Substitutions in a minibinder against prefoldin subunit 5

The target is prefoldin subunit 5 from Platyhelminthes.

Target sequence: MTSDTVNISDLSIPQLQELTRQYEQKIQLITASVQQLKALQGQFASSKSCLKEFTPESQNGDILVPLTSTLCVPGKLTDTAHVIVDVGTGYYSEMTIEQAEEHFNRRIEYIDKHIQEIAPVLEEKSQIHRSVSAVLEAKVQEFMRSRAAASS

Starting binder sequence: SAEEFVEAVEEAIETGLSVENIEKVAEKGEELLEELREGKHGDVRELLENAKEKAREALRNADDDKKELAAALYVLVVQILMDQ

Co-folded model of the target and the binder:
């Protein structure tokens, strides 16, 4: 809401109801967009966390290799110093554990920067929604008290 | 194709941000990712980075009533860029 619009306290109950609905739709769209980025960021964070499993102590460790969702074969973890990372669109890169950690950190930080571009928009719309909802609630309660007093 | 995706992004910005236009961008983005997995490779990165910067400027310049749609477009382009 800009400073050159009507003061929200001056709006009627139906106008406030419509404005509340409009801001709910705006907030829902922005929130969905942020959650999509957070989900992607979470995938990189999960991959980074998995790198902690690769130490010299895990070398030659027994692992299960899934062939399908219901069939595994036994295997061994023979190289704990390198991983193969999907870097997008079917391309893979062999990296040391440290390089992979830096790769995932860069991806996480890159996504965080994009979330930060959007966060002020979400906060601004949320503040307006809370303000409009508070005024609407107050007006509905005053209307109800006025009607109850008249009926008594 | 990458050109179709970029054209969809530009059309969304130029003809007015709408849910329908953003859905078209999402559709073209998924088509592009499938095409890249099937045989095309990294030659599209610069084109996608340019589309991302256009979406970023659209977000920064959008009217207050369009900011949320501009944000959705920006996120969509970032997701496509990160997935390629």
């Amino acid at each position: 809401m800009t400073s050159d619009t009507v003061n929200i306290s001056d709006l009627s109950i139906p106008q406030l109801q419509e404005l509340t609905r409009q801001y709910e739709q705006k907030i829902q769209l922005i929130t969905a967009s942020v959650q999509q980025l957070k989900a992607l960021q979470g995938q990189f964070a999960s991959s980074k966390s998995c790198l902690k499993e690769f130490t010299p102590e895990s070398q030659n460790g027994d692992i299960l290799v899934p062939l399908t969702s219901t069939l595994c074969v036994p295997g061994k973890l023979t190289d704990t110093a390198h991983v193969i990372v999907d870097v997008g669109t079917g391309y893979y890169s062999e990296m040391t554990i440290e390089q992979a950690e830096e790769h995932f950190n860069r991806r996480i930080e890159y996504i965080d920067k994009h979330i930060q571009e959007i966060a002020p928009v979400l906060e601004e719309k949320s503040q307006i929604h809370r303000s409009v909802s508070a005024v609407l609630e107050a007006k509905v309660q005053e209307f109800m008290r006025s009607r109850a007093a008249a009926s008594s | 194709s990458a050109e179709e995706f970029v054209e969809a992004v530009e059309e969304a910005i130029e003809t007015g941000l709408s849910v329908e236009n953003i859905e078209k961008v999402a559709e073209k983005g998924e088509e592009l990712l499938e095409e890249l997995r099937e045989g095309k490779h990294g030659d599209v990165r610069e084109l996608l980075e340019n589309a991302k910067e256009k979406a970023r400027e659209a977000l920064r310049n959008a009217d207050d009533d369009k900011k949320e749609l501009a944000a959705a477009l920006y996120v969509l382009v970032v997701q496509i860029l990160m997935d390629q």

All structures and effects on binding described here are computed, and none has been tested by experiment.

1. Once L81E/D83Q is made at the end of helix 4, the binder is predicted to grip the target more tightly than the starting design does. L81 only grazes target Y110, whereas E81 rests against it and forms a hydrogen bond. Q83 has no steady contact, and the backbone hydrogen bond to target T89 passes from binder D83 to Q84. Either substitution could account for the gain, and both are carried forward as the working design.

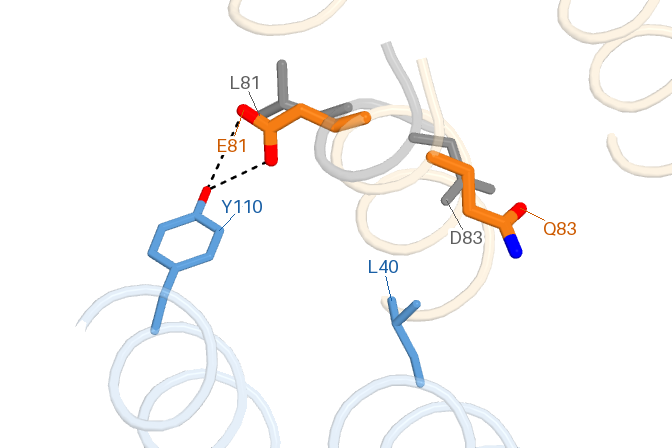
L81E/D83Q, with old side chains in gray, new ones in orange, and target L40 and Y110 in blue. In every panel, a dashed line is a polar contact in that particular model; the description keeps to bonds found in a majority of the models.

2. Predicted affinity following Y74K is about unchanged. On helix 4, Y74 hydrogen-bonds to target H114 and lies against H114, E117 and I118. Lysine keeps contact with H114 and forms a salt bridge with E117, which may offset the loss of the ring. The working design keeps Y74.

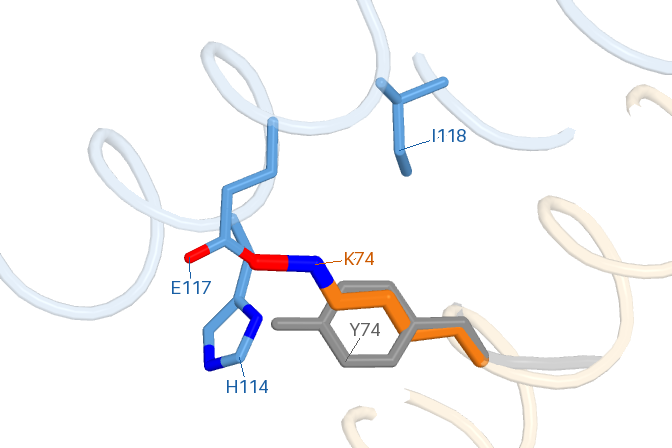
Y74K with target H114, E117 and I118.

3. Compared with the working design, the binder carrying E81A shows a loss of computed affinity. Alanine gives up both the hydrogen bond and the packing with target Y110, and binder A71, A72 and Q79 also lose contacts. This suggests that the glutamate helps seat the helix, and it stays.

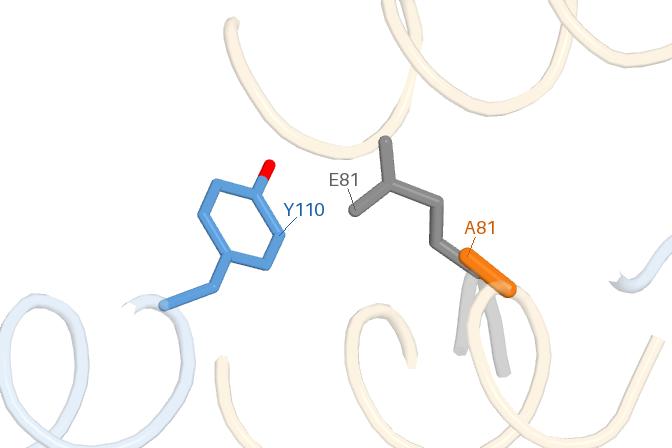
E81A beside target Y110.

4. With V75Y, the binder is expected to hold the target far more loosely than the working design does. V75, midway along helix 4, fits against target S33 and L37. The variant cannot be placed reliably, perhaps because tyrosine is too bulky for that space.

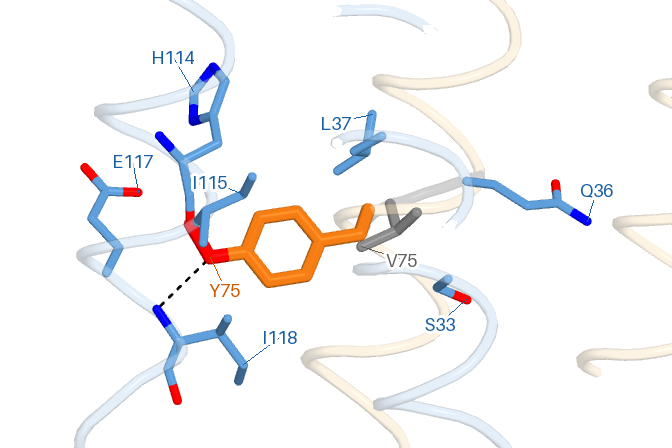
V75Y with target S33, Q36, L37, H114, I115, E117 and I118.

5. Modeled affinity after A72Y turns out much the same. Alanine and tyrosine both touch target L29 from this helix 4 position, so the ring seems to find room without adding anything useful. A72 is retained.

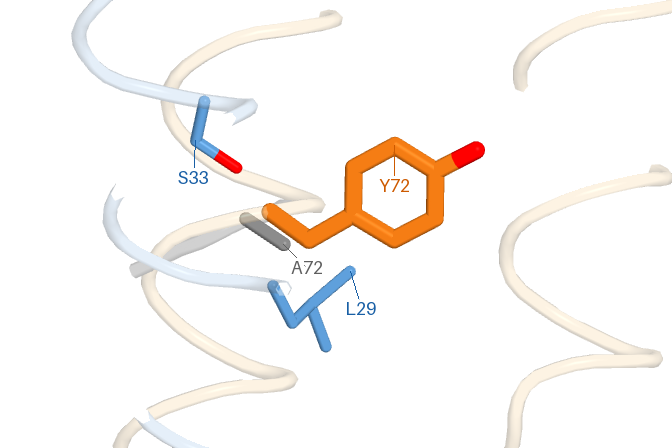
A72Y beside target L29 and S33.

6. Relative to the working design, the M82N binder shows a large predicted loss of affinity. Near the end of helix 4, M82 nestles among target L40, F44, R107, Y110 and I111. Asparagine yields no dependable model of the complex, and its short, polar side chain is probably a poor match for this largely hydrophobic pocket.

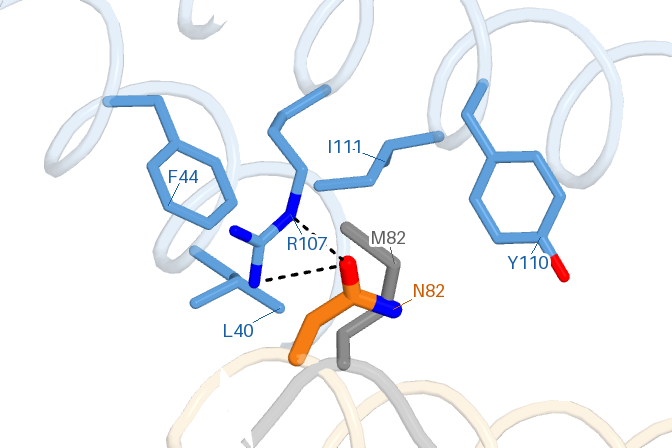
M82N with target L40, F44, R107, Y110 and I111.

7. Once A72Q/V78F is made, the predicted grip is far weaker than the working design's. Beforehand, A72 touches target L29 and V78, also on helix 4, touches target H114. Afterward the binder's placement is uncertain. Since position 72 tolerates tyrosine, crowding by F78 is plausible, but neither substitution is tested alone.

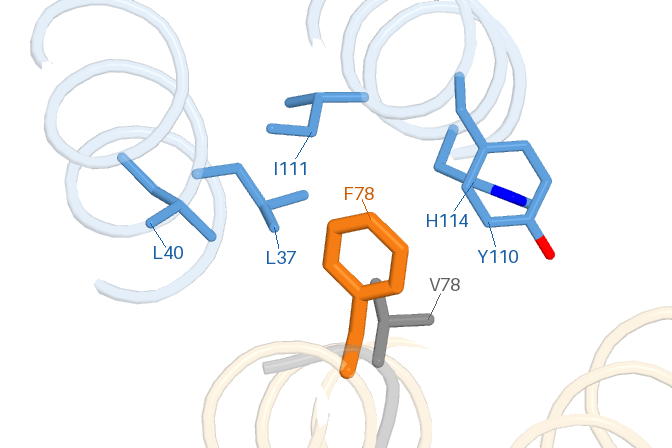
V78F with target L37, L40, Y110, I111 and H114.

8. Computed affinity following E68N/A72H is much lower. E68, early in helix 4, lies against target K26, L29 and I30 and forms a salt bridge with K26. N68 trades that bridge for a hydrogen bond to the K26 backbone and no longer reaches L29. H72 keeps its contact with L29 and hydrogen-bonds to target S33, while binder L69 loses L29. The new hydrogen bonds apparently do not repay what is lost, though each substitution's share is unknown.

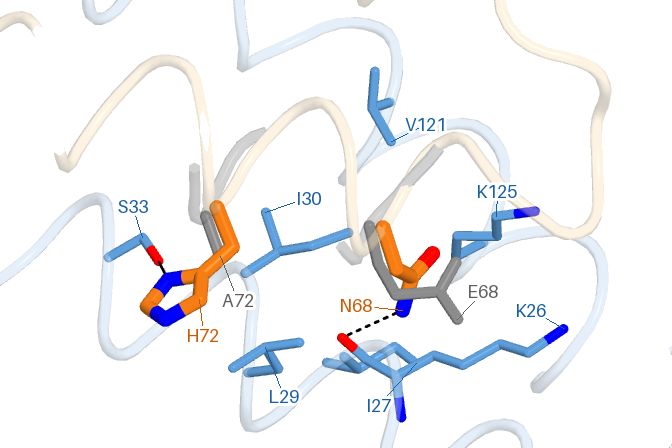
E68N/A72H with target K26, I27, L29, I30, S33, V121 and K125.

9. Against the working design, the binder carrying A72L shows a steep drop in predicted affinity. Leucine reaches target I30 as well as L29, but binder E68 loses both and L69 loses L29, while new contacts form with target K26 and K125. Size alone cannot explain this, given the result with tyrosine. The branched shape of leucine may instead displace its neighbors.

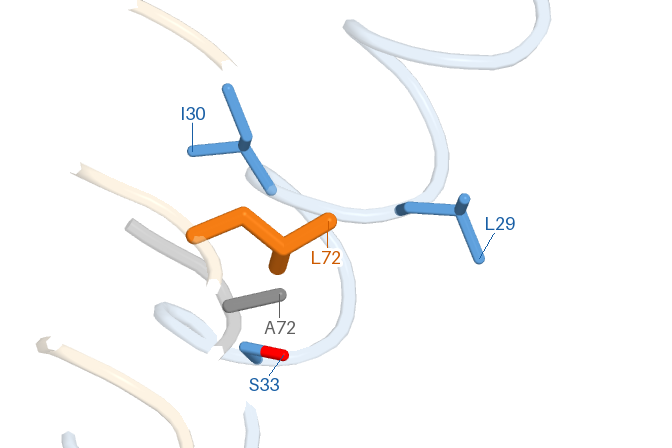
A72L with target L29, I30 and S33.

10. With E68K, the binder is predicted to grip far more loosely than the working design does. No trustworthy bound arrangement emerges. Reversing the charge rules out the salt bridge with target K26 and would put like charges close together, a likely source of repulsion.

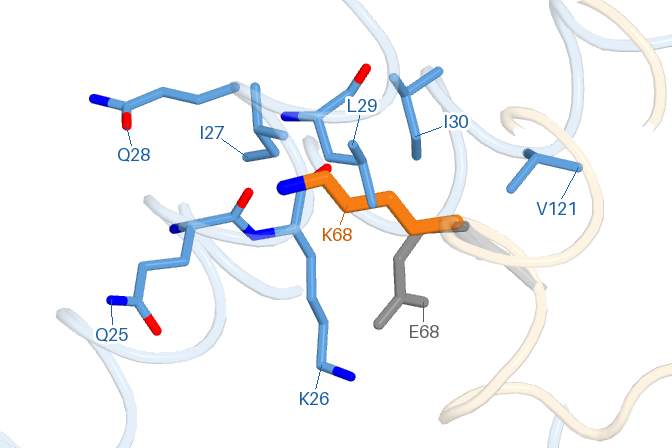
E68K laid onto the earlier design's pose, with target Q25, K26, I27, Q28, L29, I30 and V121.

11. Predicted affinity after A72S stays about level. Serine only brushes target L29 and S33, and binder A71 loses its contact with target I118. A small polar group seems acceptable here but offers no advantage, so the working design keeps alanine.

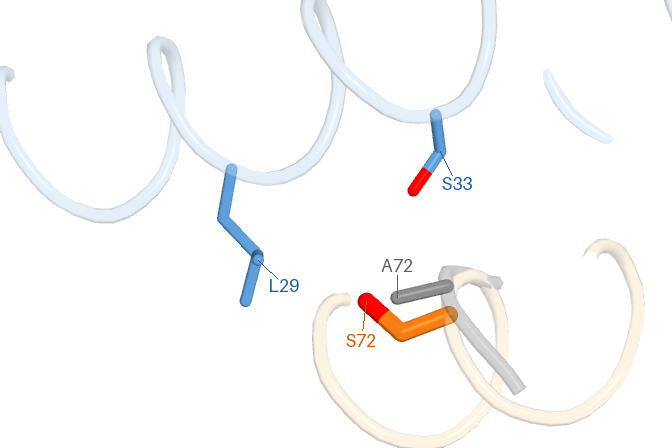
A72S beside target L29 and S33.

12. Compared with the working design, the binder carrying L76K shows a gain in modeled affinity. L76, on helix 4, has no steady contact with the target, and lysine only skims target Q36, so the contacts do not explain the gain. L76K joins L81E/D83Q in the working design.

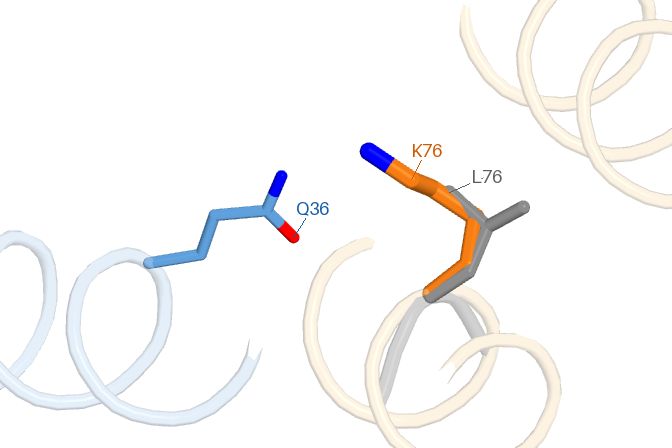
L76K beside target Q36.

13. Once E68W is made, the binder is expected to hold the target more tightly than the working design does. Tryptophan gives up the salt bridge with target K26 and the contact with I30, but lies against K26, L29 and K125. Its broad ring probably suits leucine and the hydrocarbon stems of the lysines. Elsewhere, binder I22 reaches target L29, A71 reaches target V121, and R56 hydrogen-bonds to target H114. Binder D64 and D65 lose backbone hydrogen bonds, but D64 also escapes the like charge of target E124. E68W is carried forward.

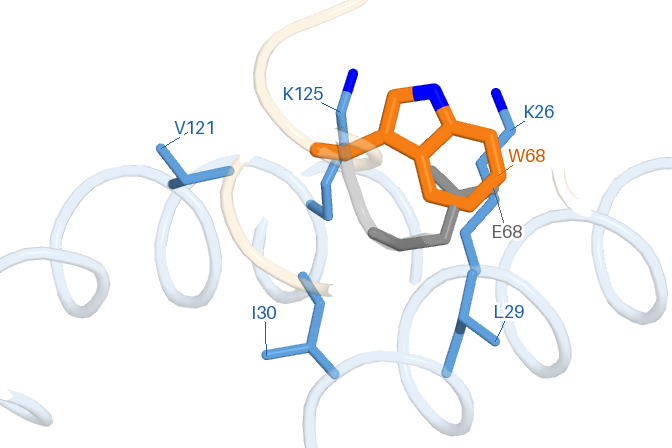
E68W with target K26, L29, I30, V121 and K125.

14. Computed affinity following R56K/Y74N turns out far lower. R56, on helix 3, hydrogen-bonds to target H114 and forms a salt bridge with E117, while Y74 hydrogen-bonds to both and covers target I118. K56 makes no steady contact despite keeping the charge, and N74 scarcely reaches H114. Losing hold of this patch probably explains the drop, which cannot be assigned to either substitution alone.

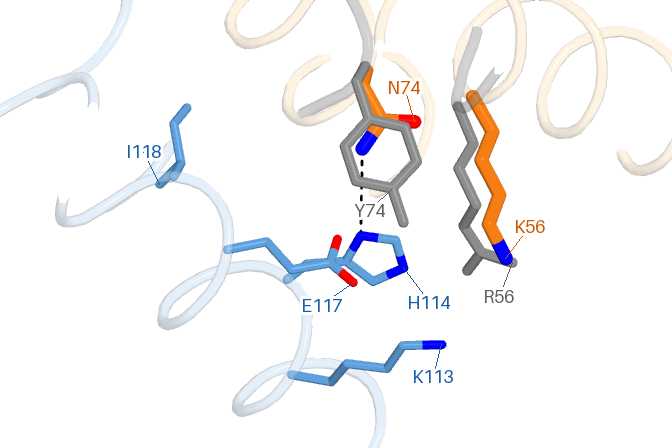
R56K/Y74N with target K113, H114, E117 and I118.

15. Relative to the working design, the Q84N binder shows essentially no change in predicted affinity. Q84, the binder's terminal residue, rests on target T89, while the shorter asparagine only brushes G88 and T89 and binder V75 gains contact with target I118. The terminal side chain appears to matter little, and Q84 stays.

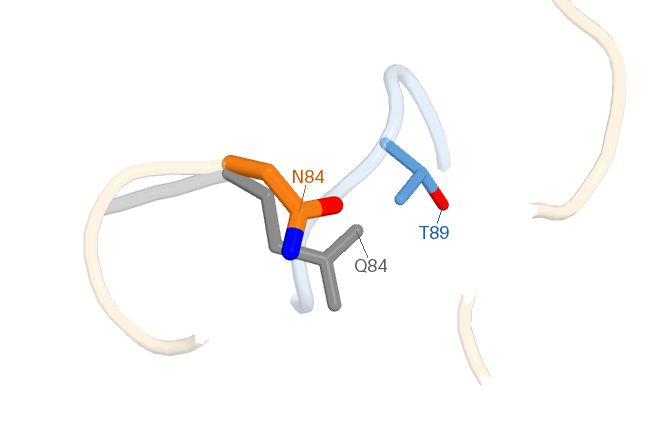
Q84N beside target T89.

16. With A71F, the modeled grip is much looser than the working design's. A71, on helix 4, sits against target I118 and V121. The variant has no reliable placement, suggesting that a phenyl ring cannot fit where the helices approach so closely.

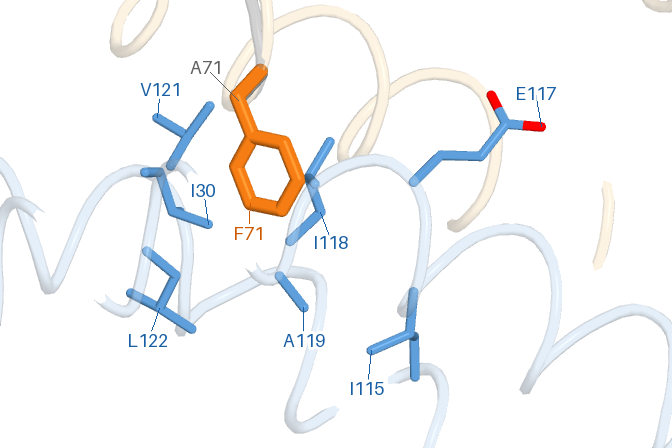
A71F laid onto the earlier design's pose, with target I30, I115, E117, I118, A119, V121 and L122.

17. Predicted affinity after Q79I falls sharply. From helix 4, Q79 lies along target S33, Q36 and L37 and hydrogen-bonds to S33. Isoleucine keeps Q36 and L37 but loses S33, and binder I22, R56 and W68 also lose contacts. This site seems to need a polar tip as well as packing.

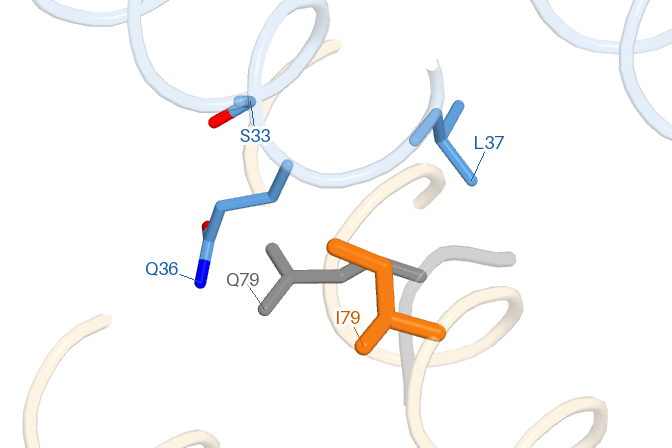
Q79I with target S33, Q36 and L37.

18. Compared with the working design, the binder carrying E81P shows a large loss of computed affinity. Proline abandons target Y110 and only grazes V87, G88 and T89, while contacts shift as far away as binder I22 and W68. Lacking a backbone amide hydrogen, proline may also distort helix 4 next to M82.

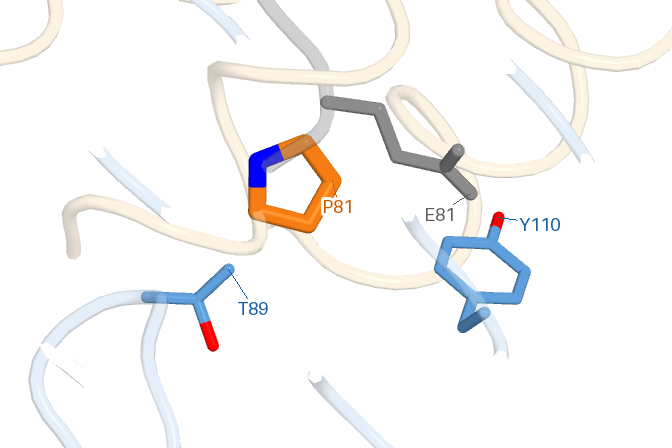
E81P with target T89 and Y110.

The best design overall carries E68W/L76K/L81E/D83Q. It is predicted to bind far better than the starting design, and its interface is modeled with confidence.

Final binder sequence: SAEEFVEAVEEAIETGLSVENIEKVAEKGEELLEELREGKHGDVRELLENAKEKAREALRNADDDKKWLAAALYVKVVQIEMQQ

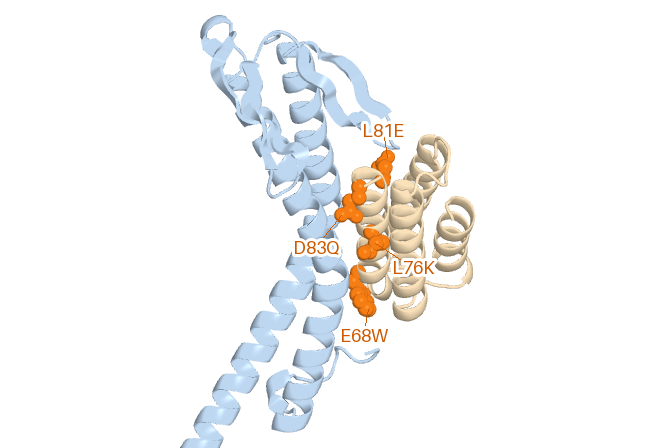
The final complex, with the target in pale blue, the binder in pale orange, and side chains that differ from the start as orange spheres.

The predictions favor a binder that lays helix 4 closely against the target's helices. At one end, they prefer a broad aromatic residue at position 68, against target K26, L29 and K125. At the other, they prefer hydrophobic M82 in the pocket around target L40, F44 and I111, with E81 hydrogen-bonded to target Y110. Between these ends, they favor small side chains at 71 and 75, probably a compact one at 78, and a glutamine at 79 that reaches target S33.

Target H114 and E117 appear best served by long side chains that offer hydrogen bonds or positive charge, as with R56 alongside tyrosine or lysine at 74. Lysine is favored over leucine at 76 for unclear reasons, while position 72 accepts alanine, serine or tyrosine but not leucine. The predictions argue against bulky rings at 71 or 75, lysine at 68, isoleucine at 79, alanine or proline at 81, a short polar residue at 82, and shortening 56 and 74 together.